# Tuning a nanobody against a DUF4115 domain-containing protein

The target is a DUF4115 domain-containing protein from Geomicrobium sp. JCM 19039, and the sequence used may represent just one domain.

Target sequence: MAIRSSTNEDNEETSSASLEFVEVTDNNQSIFTVTGDTIEIDLEFDGESYIDFRTERFGDPIEAGGVLSSDESFEFDEDAITINVGNIFGVDITVNGEELEYPVDVHHHYITIERE

The binder is a 124-residue nanobody, starting from this sequence: EVQLVESGGGLVQPGGSLRLSCAASGRISSIDMMGWYRQAPGKGRELVAGIDDSGIDTGYADSVKGRFTISRDNAKNTLYLQMNSLRPEDTAVYYCAFEVFDDSTSYGAPYDYWGQGTLVTVSS

Here is the predicted structure of the unmutated complex.
Amino acid sequence: MAIRSSTNEDNEETSSASLEFVEVTDNNQSIFTVTGDTIEIDLEFDGESYIDFRTERFGDPIEAGGVLSSDESFEFDEDAITINVGNIFGVDITVNGEELEYPVDVHHHYITIERE
Amino acid sequence: EVQLVESGGGLVQPGGSLRLSCAASGRISSIDMMGWYRQAPGKGRELVAGIDDSGIDTGYADSVKGRFTISRDNAKNTLYLQMNSLRPEDTAVYYCAFEVFDDSTSYGAPYDYWGQGTLVTVSS
Repeated sequence: MAIRSSTNEDNEETSSASLEFVEVTDNNQSIFTVTGDTIEIDLEFDGESYIDFRTERFGDPIEAGGVLSSDESFEFDEDAITINVGNIFGVDITVNGEELEYPVDVHHHYITIERE
Repeated sequence: EVQLVESGGGLVQPGGSLRLSCAASGRISSIDMMGWYRQAPGKGRELVAGIDDSGIDTGYADSVKGRFTISRDNAKNTLYLQMNSLRPEDTAVYYCAFEVFDDSTSYGAPYDYWGQGTLVTVSS
């Protein structure tokens, strides 16, 4: 009986959900890809920001659509979702458990998450 | 203060064409997107076509896709809607709108500026 390992558990590192920056577009939008079955968005506020979620830029949001200041989570079955963030400095975004690092320092920005 | 003025509406036969223009005046900053909306008698206002500030993204209502084209000039002061193959169902007052985000607030909420509207009537 050779017992070697310490307390086992799923050391499954959360990097199996891979959030990757792709580019900043010319139309005030950053594109990321993520792995997973759905797109889970966790908002963590240090201030306040207008927030909406949409699948089409020209049309009604599919979720939210107002100024938020309390932590909140959303889940989307769509292959891609766009987050309209009125103030990127007032809110932190986590996508499928991975913290999103804003690639810009502008106040208002669109964040598009595409599921691979 | 931004002021939007539409022009180019009128009476046209089915199958005809019209080109709407929207002239923007005043100081314009932080434009996010521009669009054409319409409101038929007794109905709500609906999006017809949109274009972002860069001109890269456009969108159209299904009912006009393939017949209408949104565009803007290089100076970004004028928005256009080319309307072809017009149908009686296109009869409405057409409004242009600019959506901006004002960085002066801590949360960046959108504002909408609207024009006065221009009437398009499609009838034989």

The site on the target combines strand residues S49, Y50, V67 and Y110 with loops carrying D26, N27, E48, R57, F58, G59, G86, N87, H107 and H108. Numbering is sequential along each chain and follows no antibody scheme. Every structure and outcome described here is computed rather than measured.

At the start, the binder's CDR1 uses D32 to form a salt bridge with target R57 and a hydrogen bond with target Y110. CDR2 lies against target D26, N27, R57 and F58, while CDR3 covers target E48 to Y50, V67, N87 and H108. Binder M33 and the framework residue L47 also rest on target F58.

## 1. S54D

Binder S54, in CDR2, rests against target N27. For the binder carrying S54D, the predicted association is disfavored relative to the starting design, which remains the running best. The aspartate only grazes target D26 and N27, and binder D32 loses its contact with target H108. A carboxylate this close to D26 probably suffers charge repulsion.

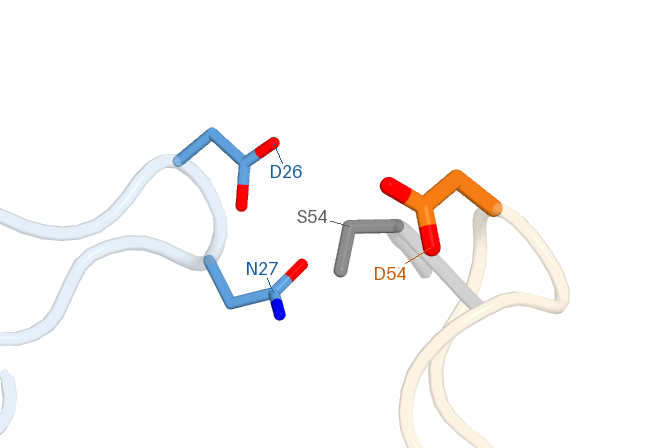
S54D beside target D26 and N27, with the old side chain in gray, the new one in orange and target residues in blue. Here and below, any dashes link polar atoms that lie close in one sampled model; the text goes by what most predictions agree on, which may be fewer bonds.

## 2. D112T

Binder D112, in CDR3, makes no persistent contact with the target. Introduced into the binder, D112T improves the predicted affinity and is carried forward. The threonine makes no persistent contact either, so the contacts do not explain the gain. Removing a negative charge may help against this acidic target, or the loop may settle differently.

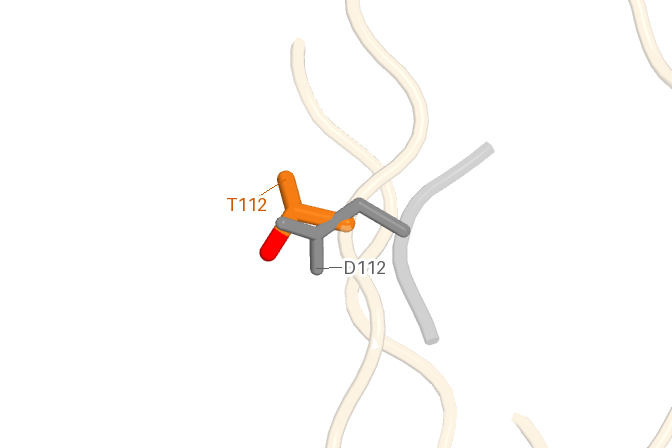
D112T, with no target residue close enough to be drawn.

## 3. Y107F

Binder Y107, in CDR3, lies across target E48, S49 and V67 and makes a main-chain hydrogen bond with the backbone of target Y50. With Y107F in place, modelled binding stays level, and the running best keeps its tyrosine. Phenylalanine preserves all these contacts, suggesting that the ring and backbone do the work and the hydroxyl adds little.

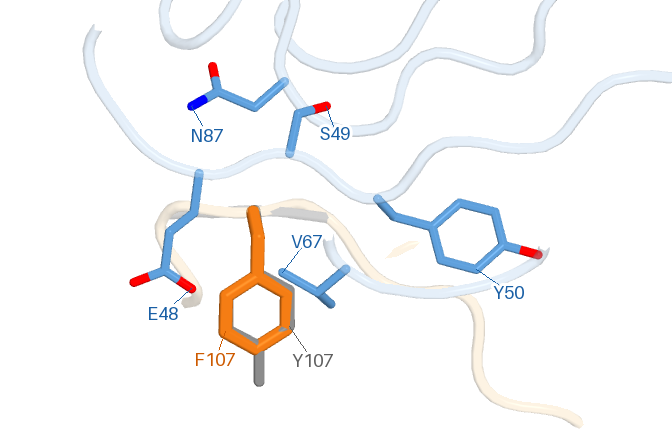
Y107F with target E48, S49, Y50, V67 and N87.

## 4. G50D

Binder G50, in CDR2, just brushes target F58. After G50D, the binder is expected to show a large loss in affinity, and the mutation is dropped. The complex cannot be placed reliably, so there are no new contacts to read. There may be little room for a side chain here, and burying a charge beside an aromatic ring would add to the cost.

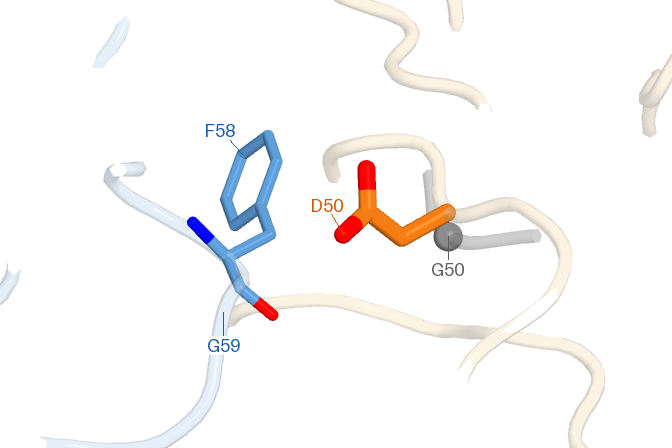
G50D with target F58 and G59.

## 5. G108S

Binder G108, in CDR3, makes glancing contact with target Y50 and G86. The thing to know about G108S is that it weakens the predicted interaction, so glycine stays. The serine skims only target Y50, which binder F101 now also contacts. Binder S106 loses its backbone hydrogen bond to target N87, and binder Y107 loses both its packing against target S49 and its backbone bond to Y50. Glycine probably permits the loop shape that holds these neighbors in register.

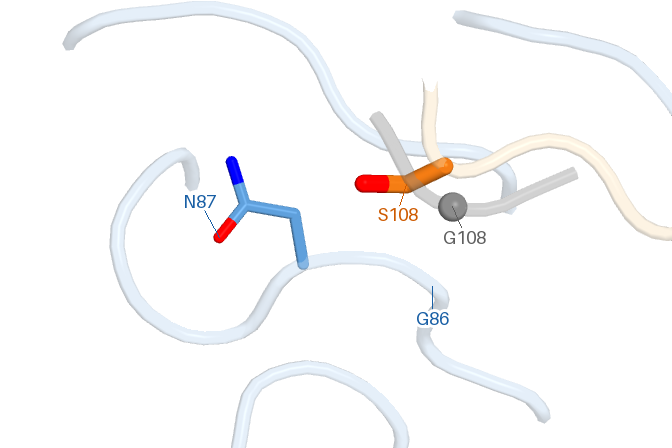
G108S with target G86 and N87.

## 6. I56G

Binder I56, in CDR2, leans on target D26. The binder bearing I56G is predicted to stick about as well as the running best, which keeps its isoleucine. Glycine has no lasting contact with the target. The lost packing, a hydrocarbon against an acidic loop residue, was apparently worth little.

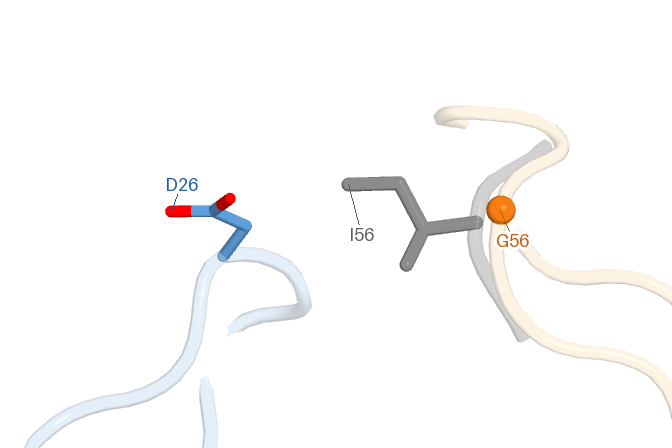
I56G with target D26.

## 7. G50F

G50F puts an aromatic ring where the binder's glycine only grazes target F58. For this variant, the computed association is disfavored relative to the running best, and it is set aside. The new ring does lie against F58, but binder L47 no longer does. It seems to crowd out an existing contact in making its own.

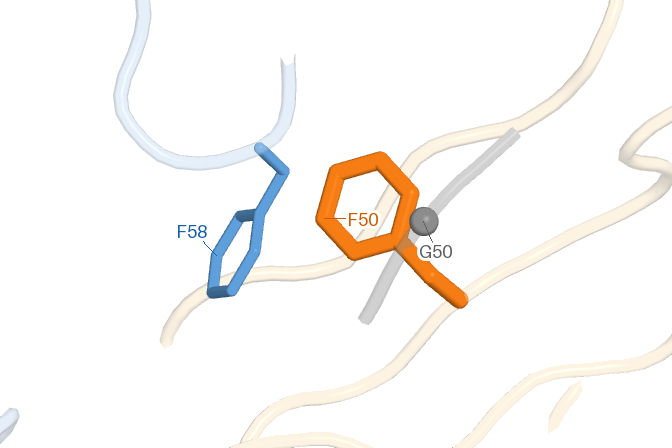
G50F with target F58.

## 8. G50T

G50T replaces the same binder glycine, at the edge of target F58, with a small, branched, polar residue. The mutation severely compromises the predicted affinity and is not kept. No reliable binding geometry emerges. Since threonine is neutral, charge alone cannot account for this position's sensitivity, and limited space or a backbone preference for glycine seems likelier.

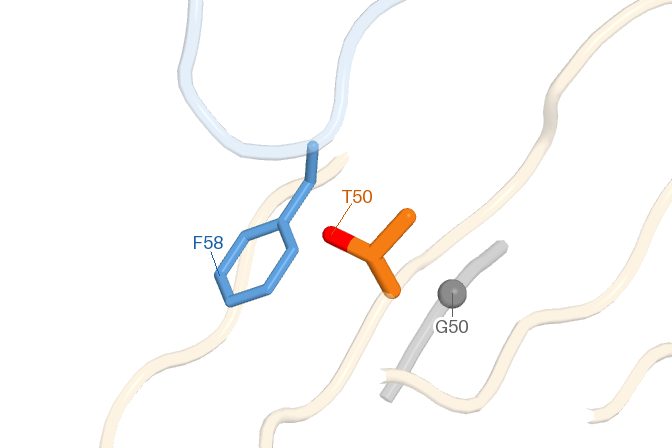
G50T with target F58.

## 9. F101I

Binder F101, in CDR3, sits against target H108. With F101I in place, predicted binding rises, and the mutation joins D112T in the running best. Isoleucine contacts the same histidine, so the gain is not evident from the contacts. A more compact hydrophobic side chain may simply fit better.

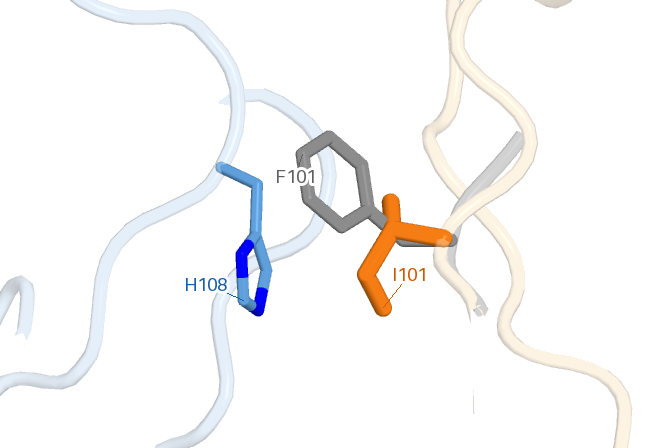
F101I with target H108.

## 10. D57R

In the running best, binder D57 of CDR2 hydrogen-bonds to target N27 and touches target F58. After D57R, the binder is expected to lose affinity, so aspartate stays. The arginine still bonds to N27, lies against target T25 and N27, and forms a salt bridge with target D26, but it leaves F58. That loss, or repulsion from the target's own R57, may outweigh the new salt bridge.

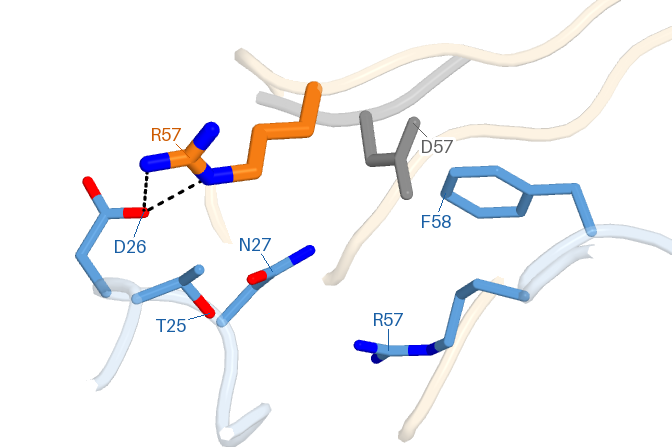
Binder mutation D57R with target T25, D26, N27, R57 and F58.

## 11. M33A

Binder M33, in CDR1, presses against target F58. The thing to know about M33A is that it strengthens the modelled interaction, and it is carried forward. Alanine still reaches F58, while neighboring binder D32 gains a backbone hydrogen bond to target R57. The shorter side chain probably lets CDR1 settle closer to this target loop.

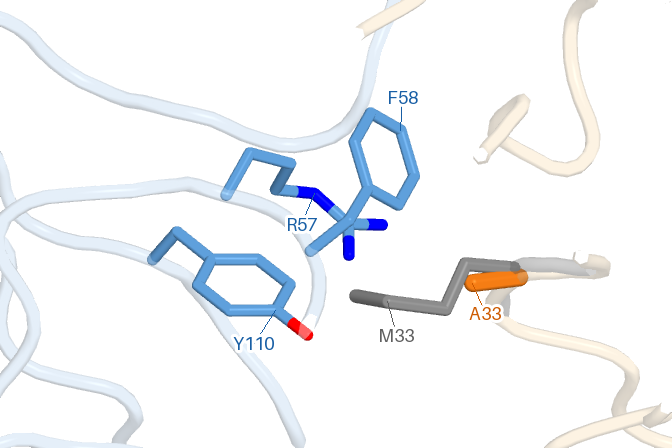
M33A with target R57, F58 and Y110.

## 12. D52N

Binder D52, in CDR2, now rests on target F58. The binder bearing D52N is predicted to hold the target about as well as the running best, which retains aspartate. Asparagine keeps the F58 contact and adds a hydrogen bond to target N27. That bond may merely replace one to water, bringing little net benefit.

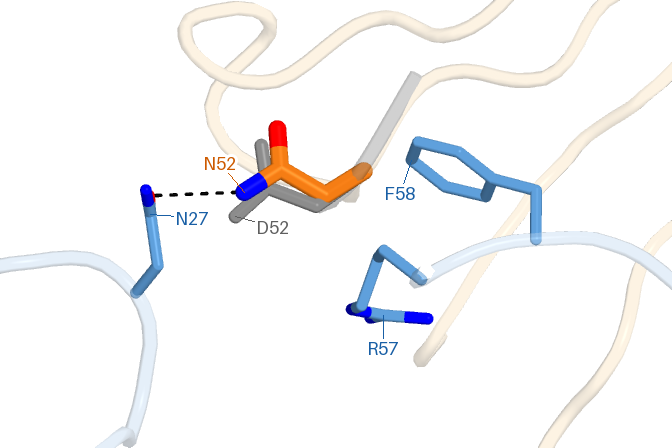
D52N with target N27, R57 and F58.

## 13. I101P

Binder I101 lies against target H108. For the binder carrying I101P, the predicted association is strongly disfavored, and the running best is unchanged. The variant has no dependable placement on the target. Proline restricts the backbone and removes an amide hydrogen, either of which could distort CDR3.

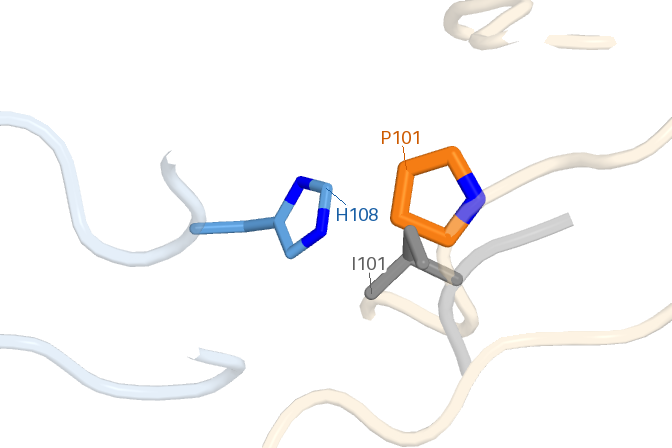
I101P with target H108.

## 14. I101T

I101T swaps the binder isoleucine facing target H108 for a smaller, polar residue with similar branching. The computed affinity is badly compromised, so isoleucine stays. Threonine still touches H108, and binder D52 picks up target N27, but binder D32 loses its salt bridge to target R57 and its hydrogen bond to target Y110. Hydrophobic bulk at binder position 101 may therefore help to position CDR1.

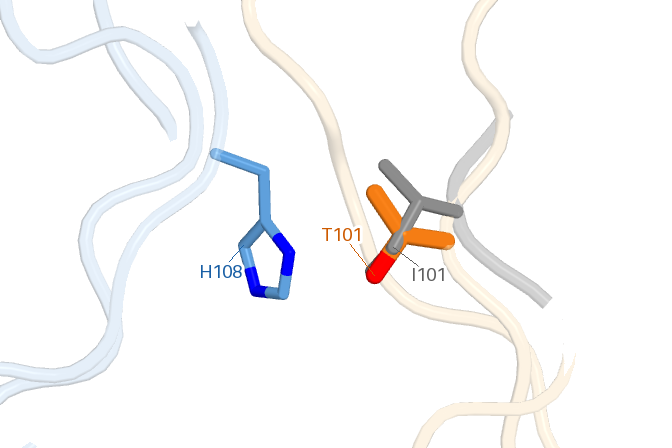
I101T with target H108.

## 15. E99V

Binder E99, in CDR3, has no sustained contact with the target. With E99V in place, modelled binding rises, and this variant becomes the running best. Valine has no such contact either, leaving the reason uncertain. As with D112T, the binder sheds a negative charge against an acidic partner, and valine may also support the base of the loop.

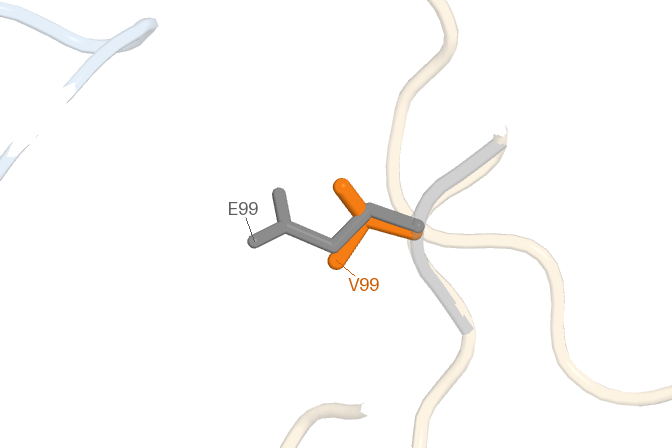
E99V, with no target residue near enough to be drawn.

## 16. A33D

Binder A33 sits against target F58. After A33D, the binder is expected to show a loss in affinity, and alanine is retained. The aspartate keeps the F58 contact and forms a salt bridge with target R57, while binder D52 gains contact with target N27. However, the backbone hydrogen bond between binder D32 and R57 disappears. Methionine lacked it too, suggesting that the close approach allowed by alanine matters more than another charge pair.

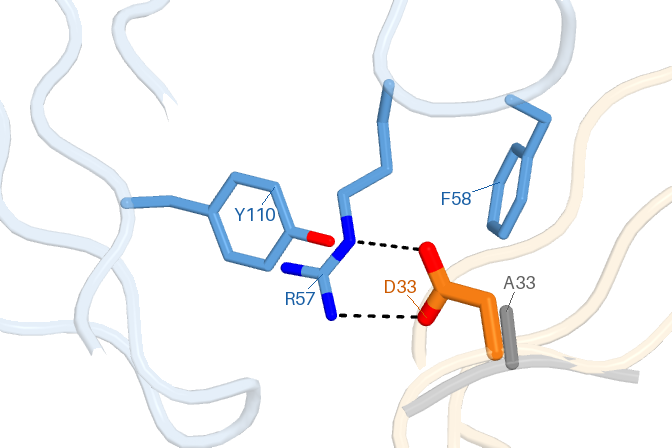
A33D with target R57, F58 and Y110.

## 17. G50V

G50V places a branched hydrocarbon where the binder's glycine lightly touches target F58. This variant is predicted to stick far worse than the running best and is dropped. Valine contacts F58, but binder L47 loses its hold on that ring, and binder D32 loses its backbone bond to target R57. Even a hydrophobic side chain here seems to disturb the seating of the target loop.

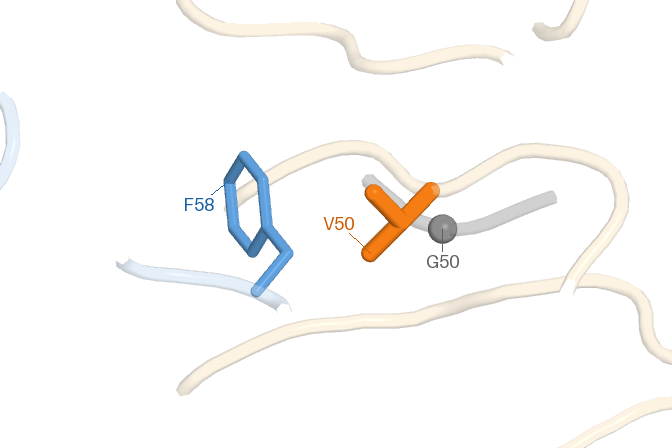
G50V with target F58.

## The resulting design

The overall best design carries M33A/E99V/F101I/D112T. It is predicted to bind far better than the starting nanobody, and its interface is modelled with confidence.

Final sequence: EVQLVESGGGLVQPGGSLRLSCAASGRISSIDAMGWYRQAPGKGRELVAGIDDSGIDTGYADSVKGRFTISRDNAKNTLYLQMNSLRPEDTAVYYCAFVVIDDSTSYGAPYTYWGQGTLVTVSS

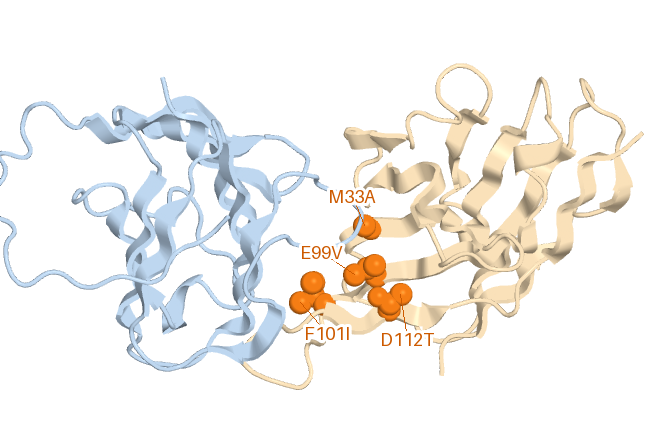
The whole final complex, with the target in pale blue, the binder in pale orange and the side chains changed by M33A/E99V/F101I/D112T as orange spheres.

## What this target wants from a binder

The predictions favor a close fit around target R57 and F58. Binder A33, L47, D52 and D57 surround F58, while binder D32 bonds to target R57 and Y110. On the binder, position 33 does best with a small side chain and position 50 with glycine, since acidic, polar, aliphatic and aromatic replacements at 50 all lower predicted binding.

In CDR3, the models favor a hydrophobic residue at binder position 101 against target H108, with isoleucine ahead of phenylalanine and far ahead of threonine or proline. Either tyrosine or phenylalanine serves at binder position 107, and glycine at 108 appears to preserve the backbone bonds to target Y50 and N87. At binder positions 99 and 112, valine and threonine respectively are preferred to the original acids, despite making no steady contact.

Binder position 52 tolerates asparagine and 56 tolerates glycine, but the predictions argue against aspartate at 54, near target D26. They also disfavor arginine at binder position 57 and aspartate at 33, where new salt bridges come with lost contacts to the target's R57–F58 loop.